# Designing an antibody Fv against Francisella Cas4

Our target is the CRISPR-associated exonuclease Cas4 from Francisella.

Target sequence: MNMDIFDNDLSIPVNLIRQWCFCPRIVYYQELLAIKPNKPLWVAQGEEFHKKVEQLEKRRSFSRYGLENAIRHFNLSIKSQKYKLHGIVDWVIETDTNVYVVEYKTNPNPNSLGHKLQIAAYALLVQEYFAKPCKTTFLTSDKKSYEIKITDELINKLIKTISDILSTLDSGNKPDSSASDHQCIQCEYYNFCNDR

Starting Fv, with VH and VL each numbered sequentially: VH: EVQLVESGGGLVQPGGSLRLSCAASGFTSKYYEDNWVRQAPGKGLEWVANIDTLTGFKYYVDSVRGRFTISRDNAKNSLYLQMNSLRAEDTAVYYCARSEYKEFGMVFDGLDYWGQGTLVTVSS VL: DIQMTQSPSTLSASVGDRVTITCRASQSVPLFLAWYQQKPRKAPKLLIYKANTLQSGVPSRFSGSGSGTEFTLTISSLQPDDFATYYCQQGRYTSWTFGGGTKVEIK

Every structure and outcome here comes from computation, and none from experiment.

## VH F57I+F104L

We begin with VH Phe57, which rests against target Tyr83, Lys84, Ile162 and Leu166, and VH Phe104, against target Asp152 and Ile155. When F57I+F104L is introduced into the starting design, predicted binding weakens.

Leu104 keeps the same partners, but Ile57 reaches only Lys84 and Leu166. Perhaps it covers this largely hydrophobic patch less well than a ring. We keep neither change.

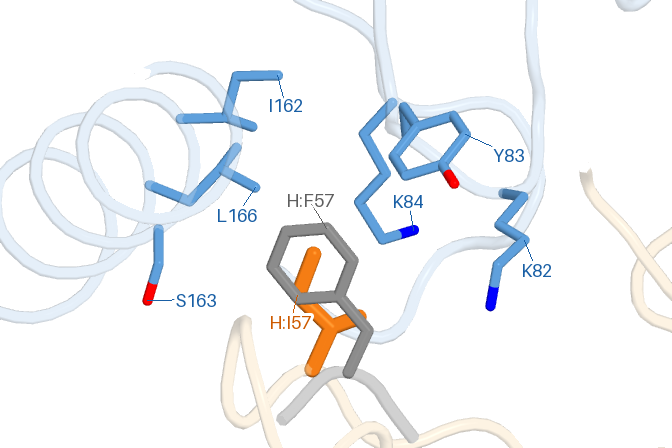
VH F57I near target Tyr83, Lys84, Ile162 and Leu166, with the old side chain gray, the new one orange and target residues blue. Dashes in these pictures mark polar contacts in a single prediction; the text counts only contacts that most of the models share.

## VH F104E + VL Y93R

This mutant puts charges at VH Phe104, beside target Asp152 and Ile155, and VL Tyr93, against target Gln81. One would expect it to bind more weakly than the starting design.

Arg93 keeps Gln81 and pairs with target Asp9, but Glu104 only grazes target Pro133 and Lys135. An acid plausibly suits the Asp152 and Ile155 surface poorly, so again we keep the original.

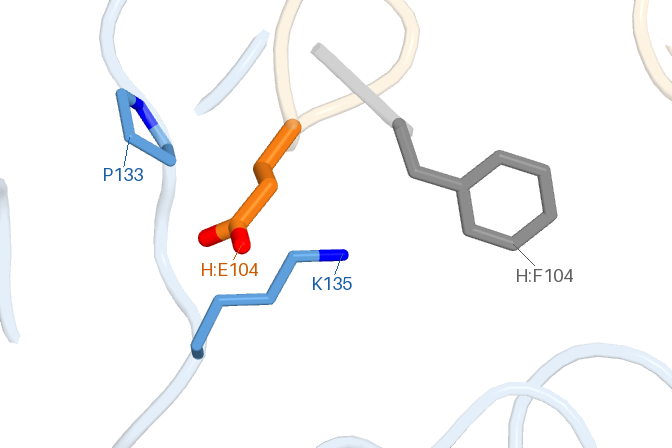
VH F104E near target Pro133 and Lys135, with the old binder overlaid on the new pose.

## VL L31P+Y93G

VL Leu31 touches target Ala131, and VL Tyr93 lies against target Gln81. We can class L31P+Y93G as neutral for predicted affinity.

Pro31 still meets Ala131, while Gly93 hardly reaches Gln81, suggesting that the tyrosine ring is dispensable. The starting design stays.

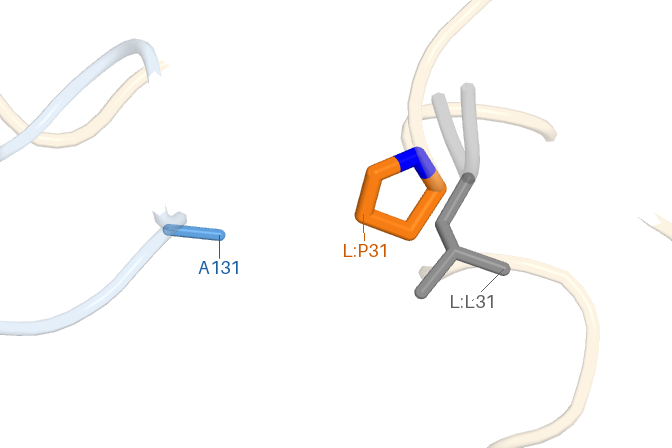
VL L31P beside target Ala131, with the old binder overlaid on the new pose.

## VH F57K + VL R92N

Now VH Phe57 changes along with VL Arg92, which forms a salt bridge with target Glu128 and hydrogen-bonds to the target's Lys79 backbone. Under this mutant, the interaction is predicted to be strongly disfavoured.

No reliable pose emerges, and we drop it. A charge on the hydrophobic patch, near target Lys84, could be costly, as could removing the partner of Glu128.

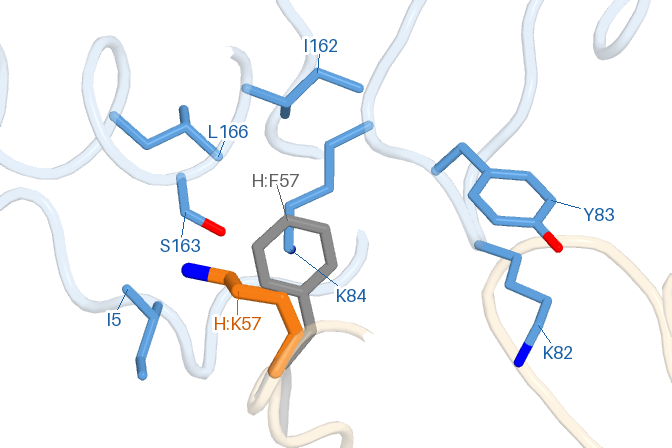
VH F57K overlaid on the earlier pose, near target Tyr83, Lys84, Ile162 and Leu166.

## VH F57N + VL F32T

Here small polar residues replace VH Phe57, on its Tyr83 patch, and VL Phe32, which covers target Glu128 and Ala131. With these changes, predicted binding falls sharply.

The pose is too uncertain to read. Losing aromatic surface on both chains is a plausible cause, and neither change survives.

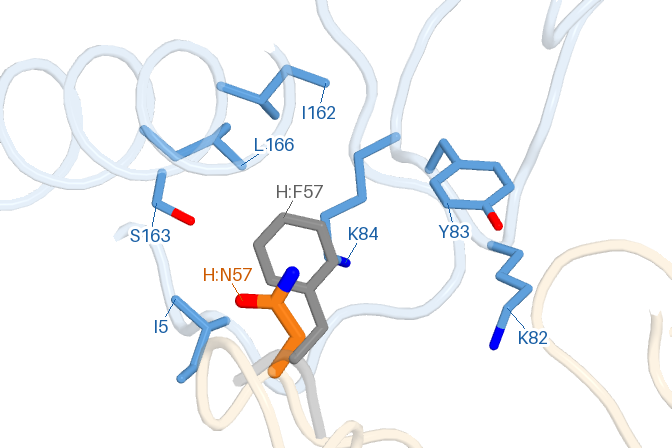
VH F57N overlaid on the earlier pose, near target Tyr83, Ile162 and Leu166.

## VH F57N+V107Q

The same Phe57 change now accompanies one at VH Val107, which sits against target Lys82, Tyr83 and Glu128. One would expect this mutant to bind far more weakly than the starting design.

Again we have no dependable pose, and we discard it. Both changes put polar groups where nonpolar ones meet Tyr83, which may be the trouble.

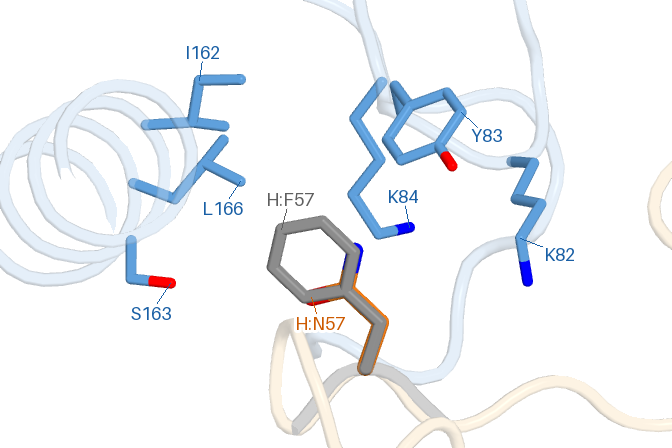
VH F57N overlaid on the earlier pose, near target Lys82, Tyr83 and Leu166.

## VH G105Y + VL F32Y

VH Gly105 hydrogen-bonds through its backbone to target Tyr83 and Gln127, while VL Phe32 covers target Glu128 and Ala131. The predictions class this pair of tyrosines as affinity-enhancing.

Tyr105 keeps the backbone bonds, packs against target Asp152 and Ile155, and hydrogen-bonds to Asp152. Tyr32 retains its packing and adds hydrogen bonds to the backbone of Gln127 and Glu128. Each seems to extend an existing contact, though we cannot divide the credit. This becomes the best design so far.

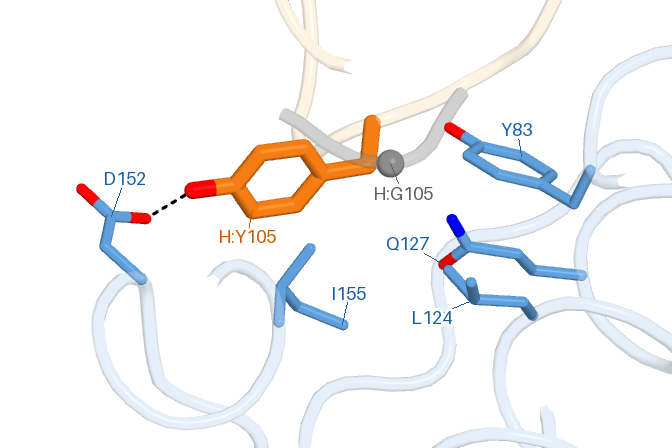
VH G105Y among target Tyr83, Gln127, Asp152 and Ile155.

## VH F57I+Y59F

We return to VH Phe57, together with VH Tyr59, which lies along target Asn8, Lys82 and Lys84 and hydrogen-bonds to the backbone of Gln81 and Lys82. Under F57I+Y59F, modelled binding is disfavoured relative to the best design so far.

Ile57 finds no stable partner. Phe59 still touches the lysines but, lacking a hydroxyl, loses the hydrogen bonds. Either loss could matter, and we keep neither change.

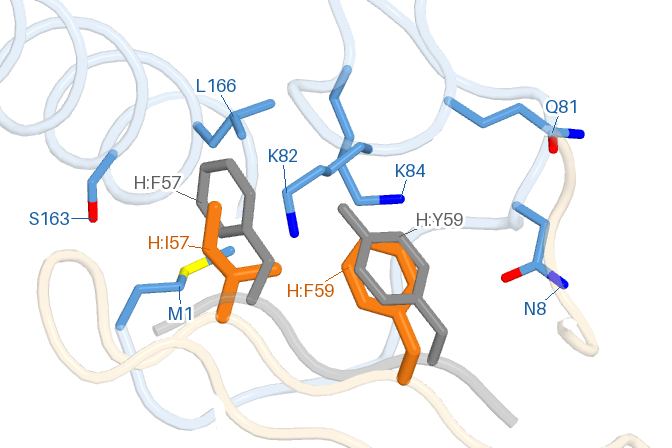
VH F57I+Y59F near target Asn8, Gln81, Lys82, Lys84 and Leu166.

## VL P30N+Y93E

At this stage VL Pro30 only brushes target Tyr129, and VL Tyr93 only brushes target Gln81. When P30N+Y93E enters the best design so far, predicted binding improves.

Asn30 hydrogen-bonds to the Tyr129 backbone, which proline cannot do, while Glu93 remains marginal. Nearby, VL Thr94 gains a hydrogen bond to target Asn8. The new polar contacts may explain the gain, and both changes go forward.

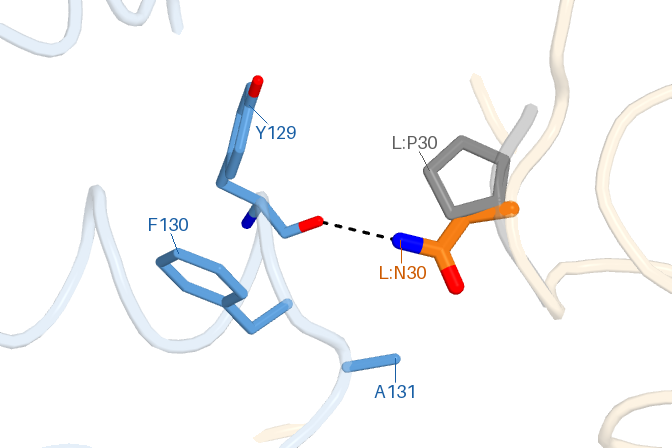
VL P30N beside target Tyr129, Phe130 and Ala131.

## VH E33Q+F104Y

VH Glu33 forms a salt bridge with target Lys82, and VH Phe104 now only skims target Tyr83 and Gln127. One would expect E33Q+F104Y to bind about as tightly as the best design so far.

Gln33 loses the bridge, and Tyr104 stays peripheral. Perhaps VH Asp52, which also pairs with Lys82, is enough. We leave the design as it is.

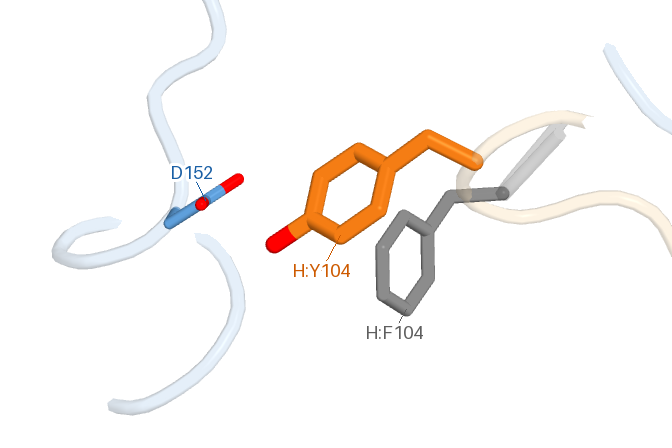
VH F104Y near target Asp152.

## VH D52Y+F57Y

This mutant replaces that Asp52, the partner of target Lys82, and adds a hydroxyl to VH Phe57 on the hydrophobic patch. Its predicted class is affinity-reducing.

Tyr52 merely leans on Lys82, and the VH Glu33 bridge disappears too. Tyr57 keeps its neighbours except target Ile162. Leaving the lysine without an acidic partner is a likely cost, although Tyr57 may contribute. Neither change stays.

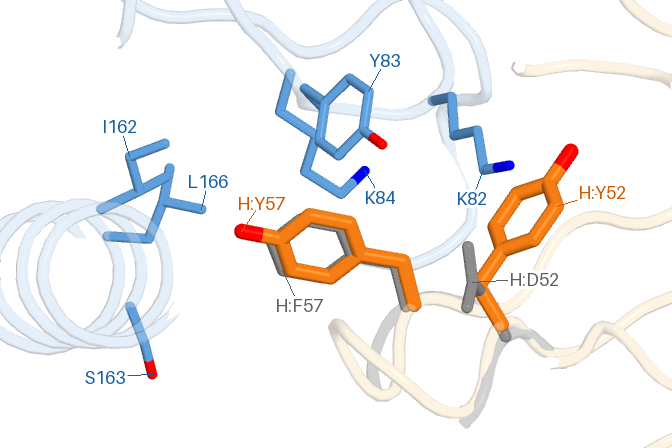
VH D52Y+F57Y near target Lys82, Tyr83, Lys84, Ile162 and Leu166.

## VH K58I + VL T94R

VH Lys58 forms a salt bridge with target Asp4, and VL Thr94 packs and hydrogen-bonds with target Asn8 and Gln81. Under this mutant, the interaction is predicted to be favoured.

Ile58 and VH Tyr60 now pack against target Phe6, while VH Arg65 takes over Asp4. Arg94 keeps the Asn8 packing and the backbone bond to Gln81. The likely benefit is nonpolar contact gained while Asp4 stays paired. We carry both changes forward.

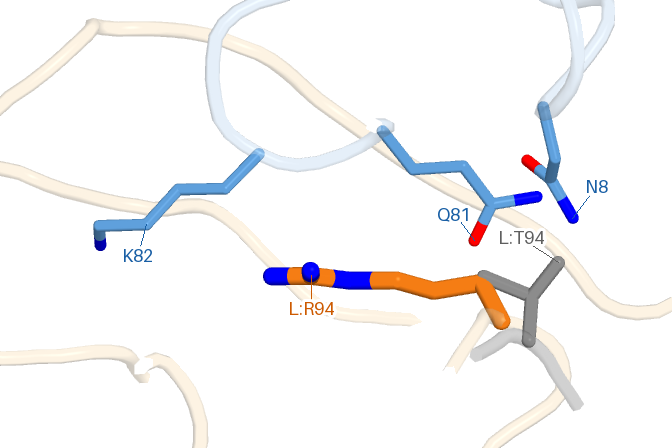
VL T94R beside target Asn8, Gln81 and Lys82.

## VH I58M + VL R94N

We change those same positions again: VH Ile58, on target Phe6, and VL Arg94, by target Asn8 and Gln81. With methionine and asparagine there, predicted binding is much weaker.

Asn94 actually adds hydrogen bonds, but Met58 leaves Phe6 and scarcely meets target Ile5, and VH Arg65 loses its bridge to Asp4. Those losses may outweigh the new bonds, so Ile58 and Arg94 remain.

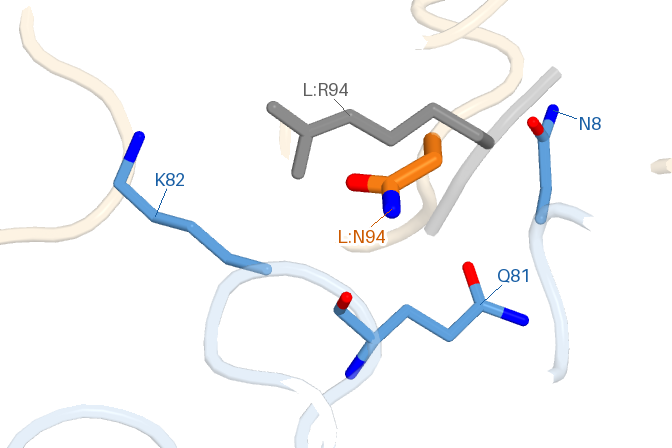
VL R94N beside target Asn8, Gln81 and Lys82.

## VH F57D+Y59L

VH Phe57 still covers its patch, and VH Tyr59 touches target Asn8 and Gln81 and bonds to the backbone of Gln81 and Lys82. One would expect F57D+Y59L to bind more weakly than the best design so far.

Asp57 pairs with target Lys84, but Leu59 has no lasting contact, and the pose shifts. A salt bridge apparently cannot replace what these rings provide, and we set the mutant aside.

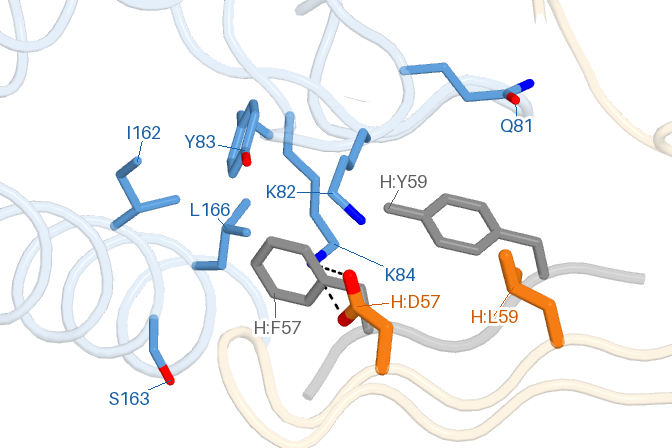
VH F57D+Y59L near target Gln81, Lys82, Tyr83, Lys84 and Leu166.

## VL L31I+S95P

VL Leu31 now makes only glancing contact with target Ala131, as does VL Ser95 with target Asn8. The predictions class L31I+S95P as affinity-neutral.

Ile31 settles against Ala131, and Pro95 stays at the fringe. These edge positions seem tolerant, and the best design so far stands.

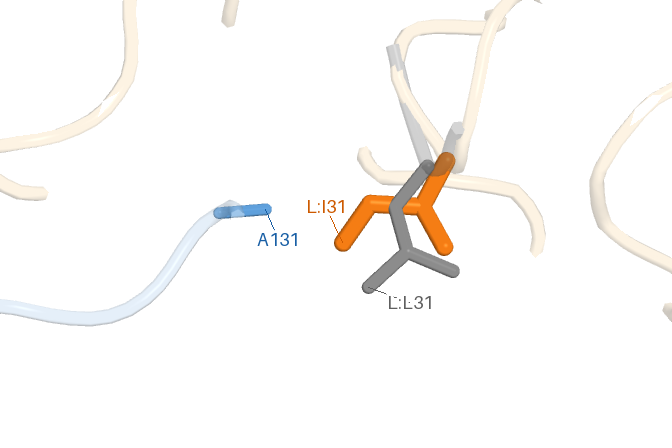
VL L31I beside target Ala131.

## VH Y105F + VL R94V

By now VH Tyr105 lies against target Gln127, Ala131, Lys132 and Pro133, while VL Arg94 meets target Asn8 and Gln81. Under this mutant, modelled binding is disfavoured.

Phe105 sits instead on target Asp152 and Ile155, with backbone bonds to Tyr83 and Gln127. Val94 retains both neighbours. The contacts do not clearly explain the decline, and we keep neither change.

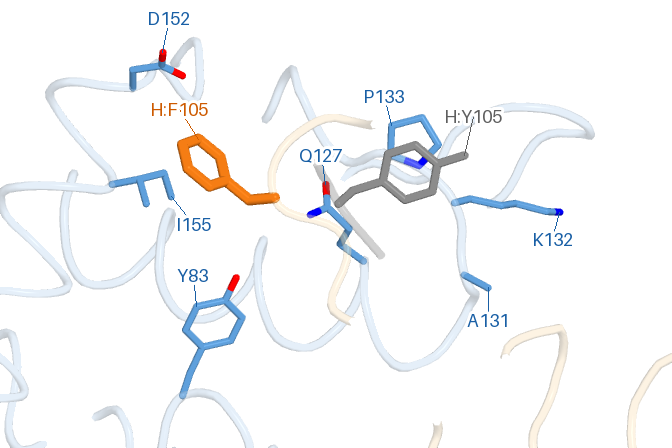
VH Y105F among target Gln127, Ala131, Pro133, Asp152 and Ile155.

## VH F57L+Y101W

Here VH Phe57, on the hydrophobic patch, changes along with VH Tyr101, which hydrogen-bonds to target Lys82. When F57L+Y101W is introduced, predicted binding weakens.

Leu57 touches only target Lys84, and Trp101 makes no consistent contact. New backbone bonds from VH Gly56 and Ile58 to target Met3 apparently fail to compensate, so we drop the mutant.

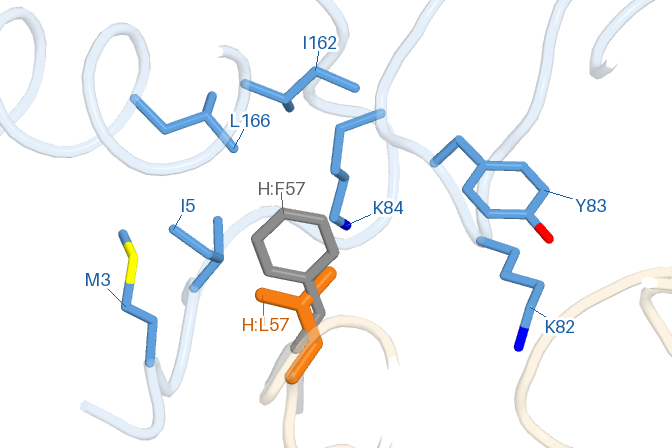
VH F57L near target Met3, Tyr83, Lys84, Ile162 and Leu166.

## What this target wants

The best design overall carries VH K58I+G105Y and VL P30N+F32Y+Y93E+T94R. It is predicted to bind far better than the starting Fv, with a confidently modelled interface.

Final sequence: VH: EVQLVESGGGLVQPGGSLRLSCAASGFTSKYYEDNWVRQAPGKGLEWVANIDTLTGFIYYVDSVRGRFTISRDNAKNSLYLQMNSLRAEDTAVYYCARSEYKEFYMVFDGLDYWGQGTLVTVSS VL: DIQMTQSPSTLSASVGDRVTITCRASQSVNLYLAWYQQKPRKAPKLLIYKANTLQSGVPSRFSGSGSGTEFTLTISSLQPDDFATYYCQQGRERSWTFGGGTKVEIK

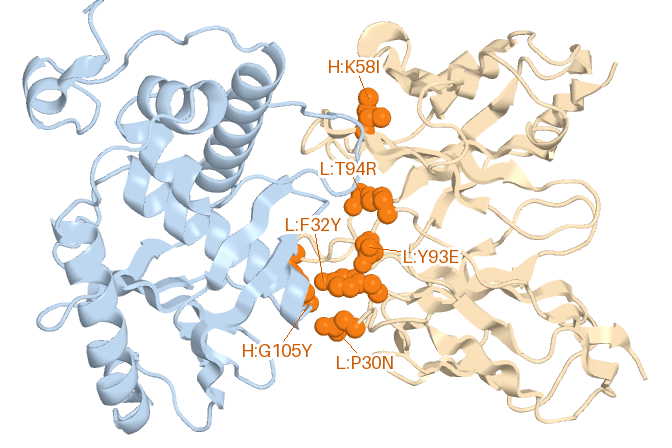
The final complex, with the target pale blue, the binder pale orange and the changed side chains as orange spheres.

The predictions favour phenylalanine at VH 57, over target Tyr83, Lys84, Ile162 and Leu166. Every mutant replacing it fares worse, though each carries a second change. They also favour VH Tyr59 for the backbone of target Gln81 and Lys82, and nonpolar VH Val107 nearby.

For charged target residues, they favour complementary partners: VH Asp52 and Glu33 for Lys82, helped by the Tyr101 hydroxyl, VL Arg92 for Glu128, and VH Arg65 for Asp4.

The predicted gains come in pairs: tyrosines at VH 105 and VL 32 around target Gln127 to Ala131; VL Asn30, bonding to the target's Tyr129 backbone, with Glu93; and VH Ile58, on target Phe6, with VL Arg94. VL 31, 93 and 95 appear more forgiving.

Finally, the predictions argue against shrinking or charging VH 57, putting an acid at VH 104, leaving target Lys82 unpaired, or giving up hydrophobic packing just to add polar bonds.